Scientist: The starting design is a 75-residue minibinder against a phage tail assembly chaperone from Treponema.

Target sequence: MDEEKETSEDAKPDYSGVVFAGTKDGENYGFYLPDSVLDEDGTIGLSDFVILTNAEHMALMDGQSAGKVITFHKGEKPTLEDPPPPSDEEIAERVRRERDALIEAVQWRIQRYEQQSALGLETTDSTEVYETILVYVQELRDLPSQSGFPRDVVFPVLAV

Starting binder: MSKREERRYKRRRTRAAFEALHEEFPEEYTRKELRRLLMQQMSFHFDDLEQFDRALALYAERLRRILEEKRRARQ

Folding the sequences together gives this model.
């Protein structure tokens, strides 16, 4: 069962390992496998496609994975372009996610202090350090209230 | 079937096919390559799920043959 063995039909083009880039409806561009574009005679039925090697297709996909945008062109191979700038909402979501991760990262120190205190044990962190951590968490919670939010936020730093 | 359900079906089928290949060829096929191949397969447009299933099966079988050759060469 050898895919490249179509010897009885030597006149047909060999499209194994290629990708078609284009559109079937003139508006929605994308990548297609040969079976999705070619008629039963193996003829390209649409002039709105260009042929890519598998390596060219994978390079475009690798670029998209790295944060680039694939832009399709009529009659030409797709290109990689820089993405549009993120919206305020997208930036705000990123800031809130980072804030939440920083808050989570210090919860164990708060819990340890409070548990040790509740048991009457000497606390590993001093009361001053514990209160510093609490202020840090509150400053993180207040990040959306900064005048520069979401694009020009200043994250607090925990020195302790 | 909704478009969301179709995407979920395609992702599930694609992942299963390539995870099976990774399980059989763990030294010839890394998790990074699995993710890359999943993204490549998901990038294609298909007219219907029957076309999708045929294309996935053919691609997976071709990849299997390549991995068998790679294993044989490694000795």
């Amino acid at each position: 069962m050898d895919e490249e063995k179509e010897t009885s039909e030597d006149a047909k083009p060999d499209y194994s390992g290629v990708v078609f880039a284009g559109t079937k409806d003139g508006e929605n561009y994308g990548f297609y496998l040969p079976d999705s574009v070619l008629d039963e005679d193996g003829t390209i039925g649409l002039s709105d496609f260009v042929i890519l090697t598998n390596a060219e297709h994978m390079a475009l996909m690798d670029g998209q994975s790295a944060g680039k945008v694939i832009t399709f062109h009529k009659g030409e191979k797709p290109t990689l372009e820089d993405p549009p700038p993120p919206s305020d909402e997208e930036i705000a979501e990123r800031v809130r996610r980072e804030r939440d991760a920083l808050i989570e990262a210090v919860q164990w120190r708060i819990q340890r202090y409070e548990q040790q205190s509740a048991l009457g044990l000497e606390t590993t962190d001093s009361t001053e350090v514990y209160e510093t951590i609490l202020v840090y968490v509150q400053e993180l919670r207040d990040l959306p209230s900064q005048s520069g939010f979401p694009r020009d936020v200043v994250f607090p730093v925990l020195a302790v | 079937m909704s478009k969301r359900e179709e995407r979920r079906y395609k992702r599930r089928r694609t992942r299963a096919a390539f995870e099976a290949l990774h399980e059989e060829f763990p030294e010839e096929y890394t998790r990074k390559e699995l993710r890359r191949l999943l993204m490549q397969q998901m990038s294609f447009h298909f007219d219907d799920l029957e076309q999708f299933d045929r294309a996935l099966a053919l691609y997976a079988e071709r990849l299997r043959r390549i991995l068998e050759e790679k294993r044989r060469a490694r000795q």

How does it sit?

Colleague: Every structure and outcome here is a prediction, with no binding measurements behind it. The binder's second helix lies along a target helix, where binder Arg36 forms a salt bridge with Asp62, and binder Met39, Gln40 and Ser43 cover the stretch from Asn54 to Ser65. In the following loop, binder Phe44 nestles among target Val19, Phe31, Tyr32, Leu33 and His57. Binder His45 makes a backbone hydrogen bond with target Phe31, while binder Phe46 rests on Leu33 and Asp47 pairs with Lys24. From the third helix, binder Gln51 touches target Ser36.

Scientist: What happens with Q51E and R62W together?

Colleague: That mutant is a far poorer predicted binder than the starting design. Both mutations are in the binder's third helix, where Gln51 meets target Ser36 and Arg62 only grazes target Gly17. The mutant has no reliable docked position, so the new charge and the new ring cannot be judged separately.

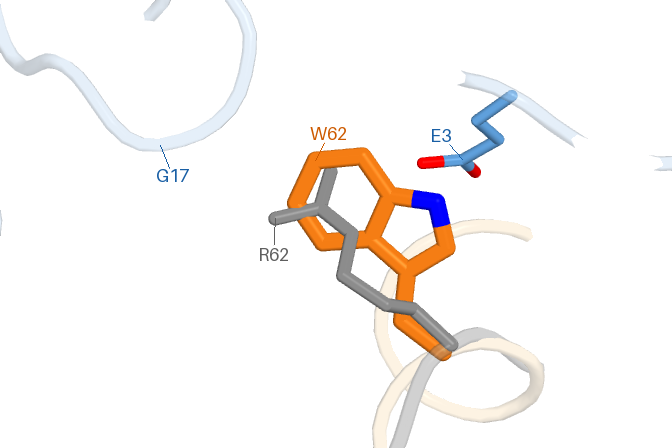
R62W overlaid on the earlier pose near target Glu3 and Gly17, with the old side chain gray, the new one orange and target residues blue. Here and below, any dashes link polar atoms that lie close in one sampled model; a bond that most other predictions lack is treated as absent in the text.

Scientist: And F44V with Q51L?

Colleague: A large predicted loss, with no dependable pose. Valine probably cannot fill the space that binder Phe44 occupies between target Val19, Phe31 and their neighbors. However, leucine also replaces the polar Gln51 beside target Ser36, so either mutation could be responsible.

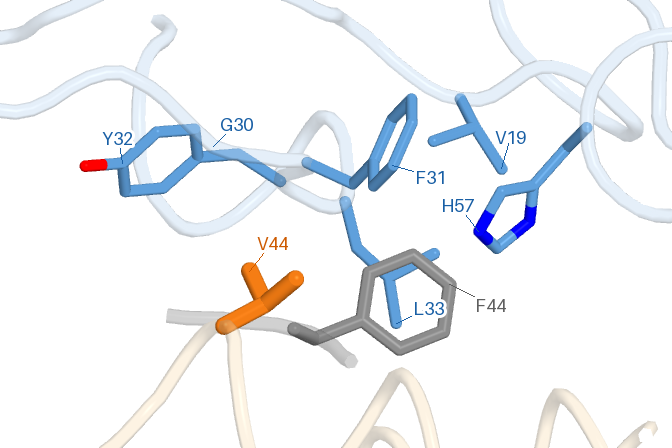
F44V among target Val19, Gly30, Phe31, Tyr32, Leu33 and His57.

Scientist: What does L58R do?

Colleague: It is predicted to improve binding. Binder Leu58, in the third helix, only brushes target Asp35, whereas arginine forms a salt bridge with it. A positive charge plausibly suits that carboxylate better than a hydrocarbon does. This mutant becomes the parent sequence.

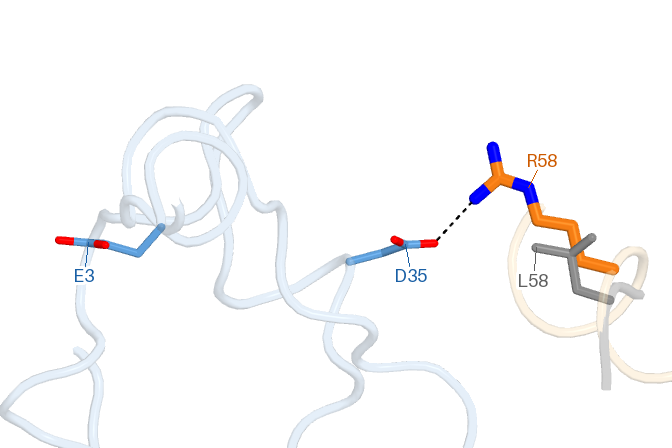
L58R with target Glu3 and Asp35.

Scientist: How about R62W alone on that parent?

Colleague: It ranks far lower, so this mutation is damaging without Q51E. No trustworthy pose emerges, and losing Arg62's faint contact with target Gly17 hardly explains that. The bulky ring may be difficult to accommodate there.

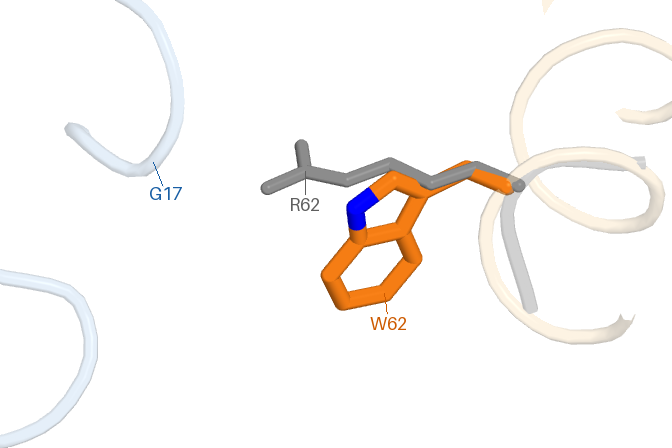
R62W superimposed on the earlier pose beside target Gly17.

Scientist: What about M39K?

Colleague: Predicted binding is essentially unchanged. In the parent's second helix, Met39 lies against target Met61. Lysine instead leans on target Ser65 and hydrogen-bonds to it, apparently an even trade of nonpolar contact for polar. The parent keeps methionine.

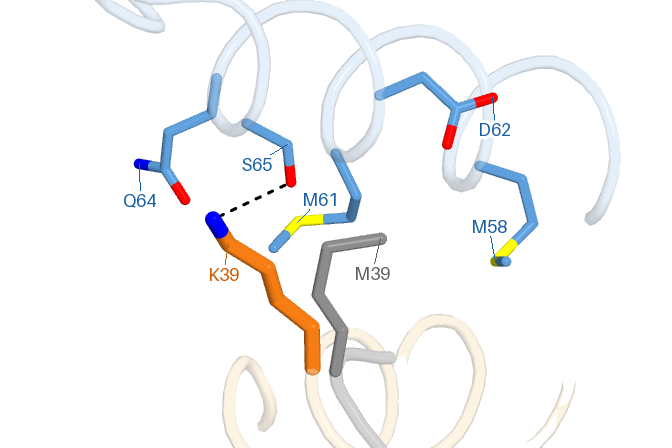
M39K near target Met58, Met61, Asp62, Gln64 and Ser65.

Scientist: And its neighbor, with Q40L?

Colleague: It ranks about level with the parent and is not adopted. Binder Gln40 hydrogen-bonds to target Asn54 and His57 while resting against His57 and Met58. Leucine gives up the hydrogen bonds, keeps the packing and adds target Met61, which may compensate.

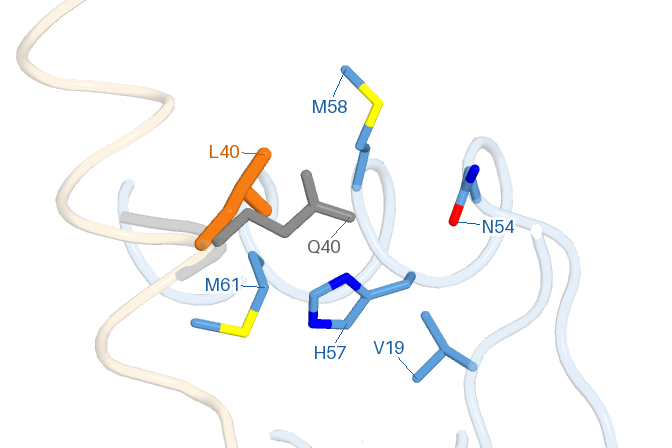
Q40L with target Val19, Asn54, His57, Met58 and Met61.

Scientist: Suppose Q40L and R62W are combined.

Colleague: That is expected to be a much weaker binder. Leu40 makes the same exchange as before, and Trp62 finds no lasting partner on the target in place of Gly17. The single mutants point to R62W as the cause, though the contacts do not show why.

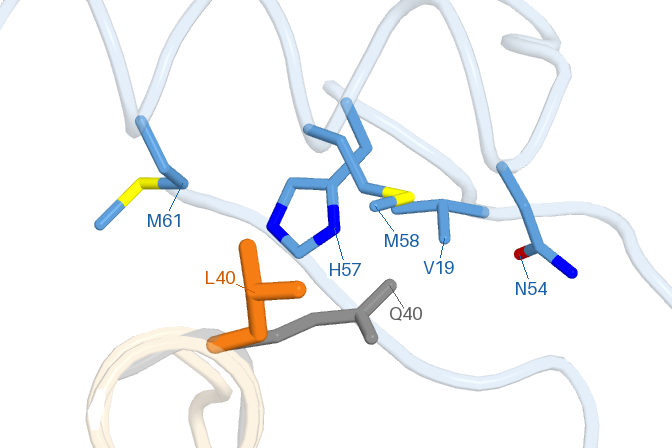
Q40L in the double mutant, with target Val19, Asn54, His57, Met58 and Met61.

Scientist: What comes of Q41F?

Colleague: A predicted gain. Gln41, in the binder's second helix, has no persistent contact with the target, but phenylalanine reaches target Leu33. Binder Phe44 and Phe46 already touch that leucine, so the ring probably extends a hydrophobic cluster. Q41F joins L58R in the parent sequence.

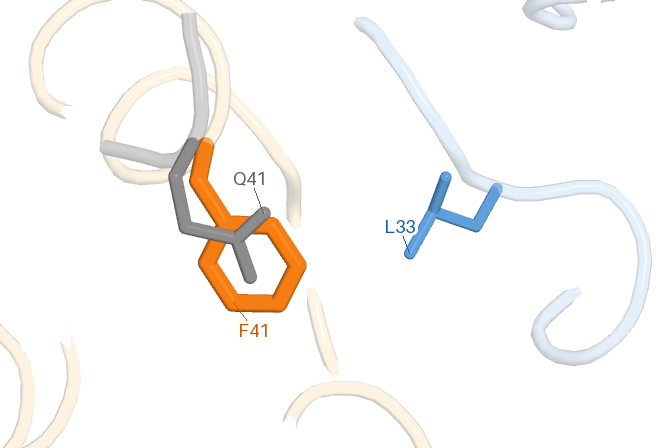
Q41F beside target Leu33.

Scientist: How does H45M fare?

Colleague: There is no appreciable predicted change, so the parent stands. Like histidine, methionine in this binder loop lies over target Gly30 and Tyr32 and keeps the hydrogen bond to Phe31. That bond joins backbone atoms, so it needs no particular side-chain group.

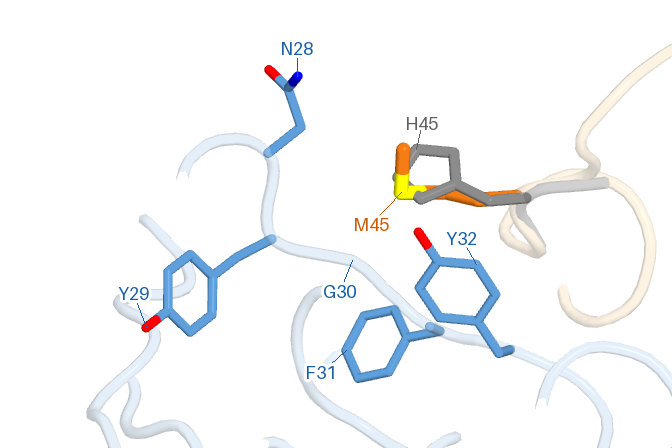
H45M alongside target Asn28, Tyr29, Gly30, Phe31 and Tyr32.

Scientist: And M39K together with H45M?

Colleague: The pair makes a better predicted binder, and both mutations enter the parent sequence. Binder Met45 preserves histidine's contacts. Binder Lys39 now retains the contact with target Met61, adds Met58, forms a salt bridge with Asp62 and hydrogen-bonds to Ser65. Lysine seems to use both its hydrocarbon stem and its charged tip. Still, each mutation was neutral alone, M39K on a parent lacking Phe41, so neither can take sole credit.

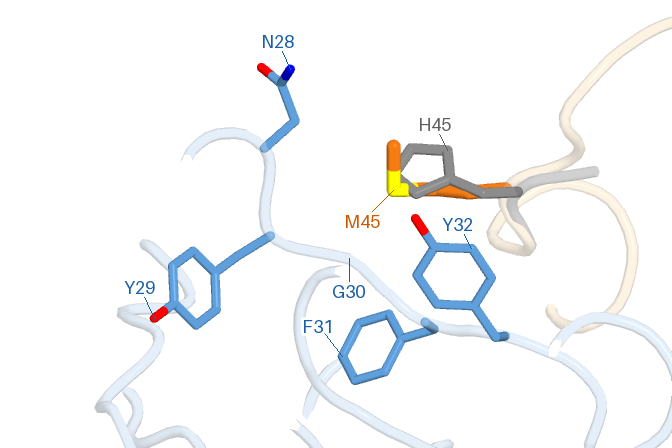
H45M in the double mutant, with target Asn28, Tyr29, Gly30, Phe31 and Tyr32.

Scientist: What is the effect of Q51M?

Colleague: It is predicted to impair binding and is left out. Methionine touches target Ser36 just as glutamine does, while elsewhere binder Lys39 loses contact with target Met58. Glutamine's polar amide may suit this spot better, but the local contacts do not settle it.

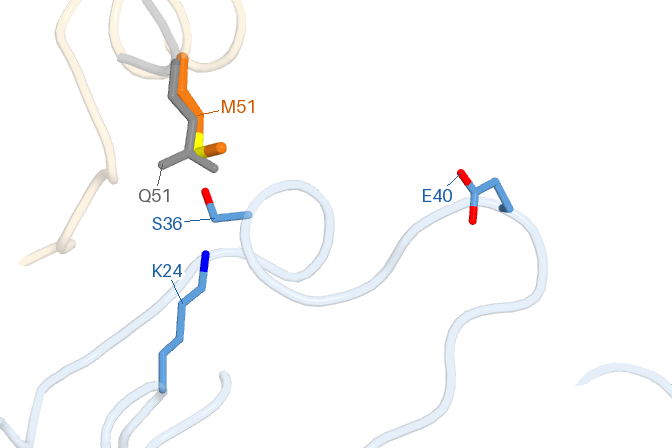
Q51M near target Lys24, Ser36 and Glu40.

Scientist: What about S43E with Q51S?

Colleague: That mutant ranks far below the parent, and its placement on the target is uncertain. Binder Ser43, in the second helix, hydrogen-bonds to target His57 and sits against Met61, where a longer, charged glutamate may not fit. Shortening binder Gln51 could also cost the Ser36 contact, and the two effects cannot be separated.

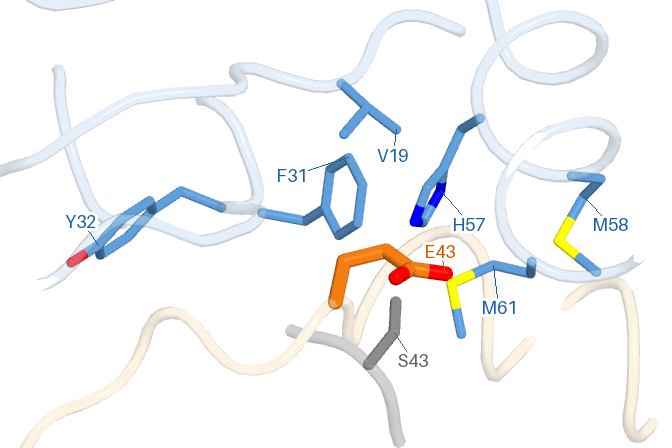
S43E placed on the earlier pose among target Val19, Phe31, Tyr32, His57, Met58 and Met61.

Scientist: And S43Y by itself?

Colleague: It is a much poorer predicted binder. Tyrosine still touches target Met61 and gains packing and a hydrogen bond with Gln64. But the bond to target His57 disappears, and binder Lys39 comes off target Met58. The ring probably needs more room than this site offers.

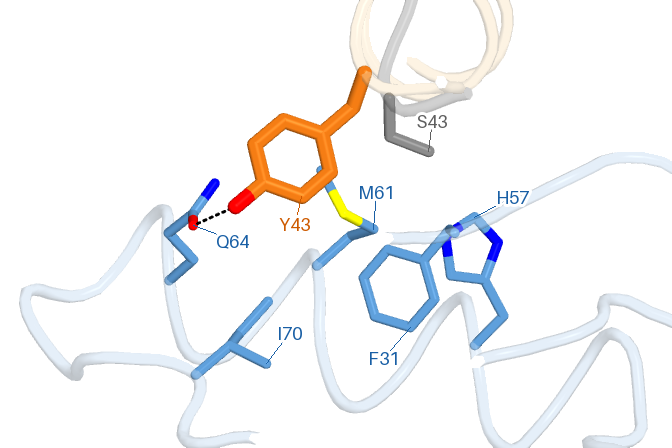
S43Y with target Phe31, His57, Met61, Gln64 and Ile70.

Scientist: How do S43N and A55F do together?

Colleague: They bring a large predicted loss. Binder Asn43 keeps the His57 hydrogen bond and the Met61 contact, and adds target Phe31. In the third helix, Ala55 scarcely reaches target Leu33, whereas phenylalanine covers Leu33, Asp35 and Ser36. Meanwhile binder Lys39 loses Met58 and binder Gln51 loses Ser36. The added bulk may displace existing contacts, though either mutation could be at fault.

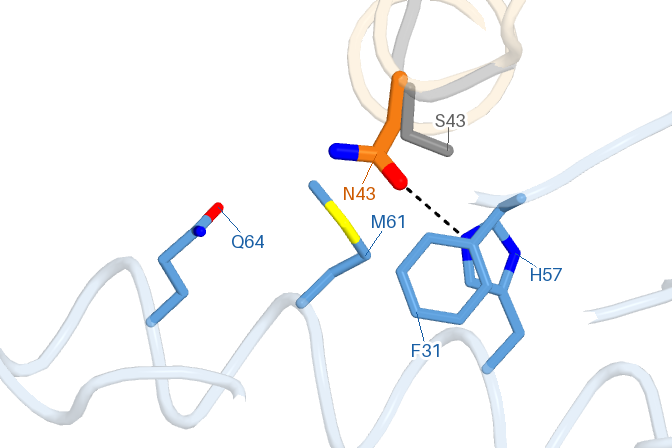
S43N near target Phe31, His57, Met61 and Gln64.

Scientist: What about F44Y with R62K?

Colleague: That is a tie in predicted binding, and the parent stays. Binder Tyr44 keeps the same target neighbors as phenylalanine, suggesting that the site accepts either ring. Binder Arg62, which in this parent just skims target Asp35, becomes a lysine with no stable contact. Its light touch therefore looks dispensable.

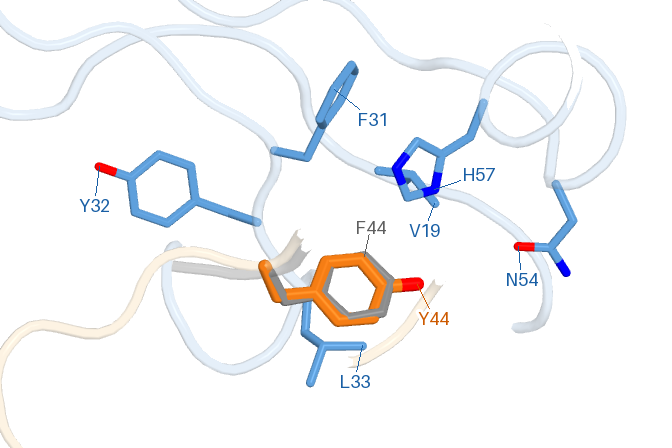
F44Y among target Val19, Phe31, Tyr32, Leu33, Asn54 and His57.

Scientist: And M45Y with Q51F?

Colleague: The mutant is expected to bind much more weakly. Binder Tyr45 retains the packing on target Gly30 and Tyr32 and the backbone bond to Phe31, and binder Phe51 still meets target Ser36. The contacts offer no explanation. The earlier Q51M result casts suspicion on Phe51, but M45Y is untested alone.

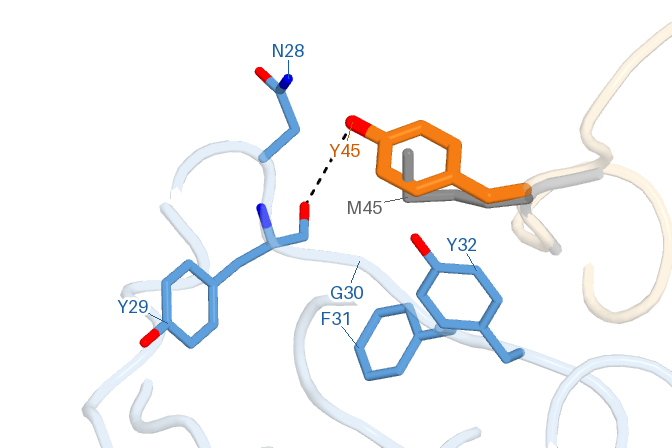
M45Y alongside target Asn28, Tyr29, Gly30, Phe31 and Tyr32.

Scientist: What does S43Q do?

Colleague: It ranks far lower. Glutamine stays against target Met61 but loses the His57 hydrogen bond, and the binder shifts. Binder Gln40 picks up Met61, while binder Lys39 loses both Met58 and its salt bridge with Asp62. Every mutant that enlarges Ser43 fares badly, even the one that keeps the hydrogen bond, so size is the likely common problem.

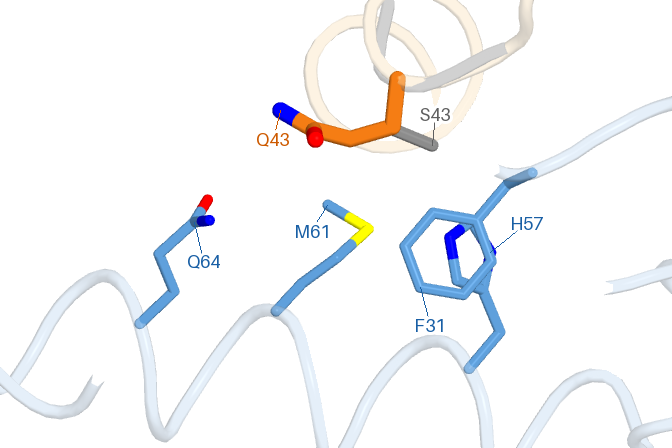
S43Q with target Phe31, His57, Met61 and Gln64.

Scientist: Which design comes out best overall?

Colleague: The one carrying M39K, Q41F, H45M and L58R. It is a far better predicted binder than the start, with a confidently modelled interface in which binder Tyr59 also rests on target Leu33.

Final binder: MSKREERRYKRRRTRAAFEALHEEFPEEYTRKELRRLLKQFMSFMFDDLEQFDRALARYAERLRRILEEKRRARQ

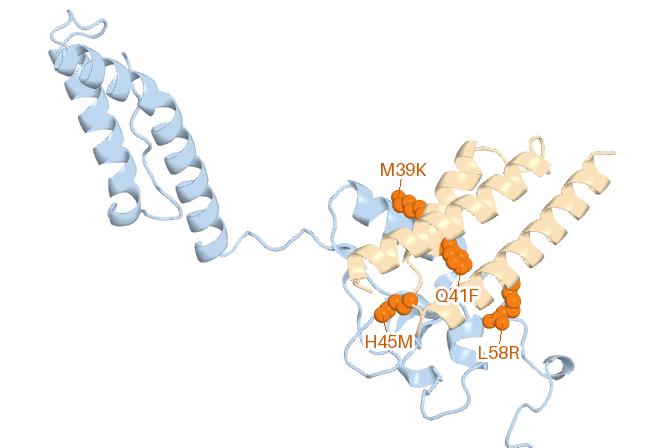
The final complex, with the target pale blue, the binder pale orange and side chains that differ from the start as orange spheres.

Scientist: So what does this target want from a binder?

Colleague: The predictions favor a hydrophobic center with complementary charges around it. At the center, binder position 44 takes phenylalanine or tyrosine, and Phe41, Phe46 and Tyr59 gather around target Leu33. Position 45 supplies a backbone bond to target Phe31 and accepts histidine or methionine, with methionine in the best design alongside Lys39. Around the edge, binder Arg36 and Lys39 pair with target Asp62, binder Arg58 with Asp35, and binder Asp47 with Lys24.

They also favor a small serine at binder position 43 and glutamine at 51, while position 40 tolerates glutamine or leucine. Avoid larger residues at 43, methionine at 51 and tryptophan at 62. Valine at 44, phenylalanine at 55, tyrosine at 45 and the other replacements at 51 are suspect, though seen only in double mutants. Extra contacts appear to help only when the existing ones stay in place.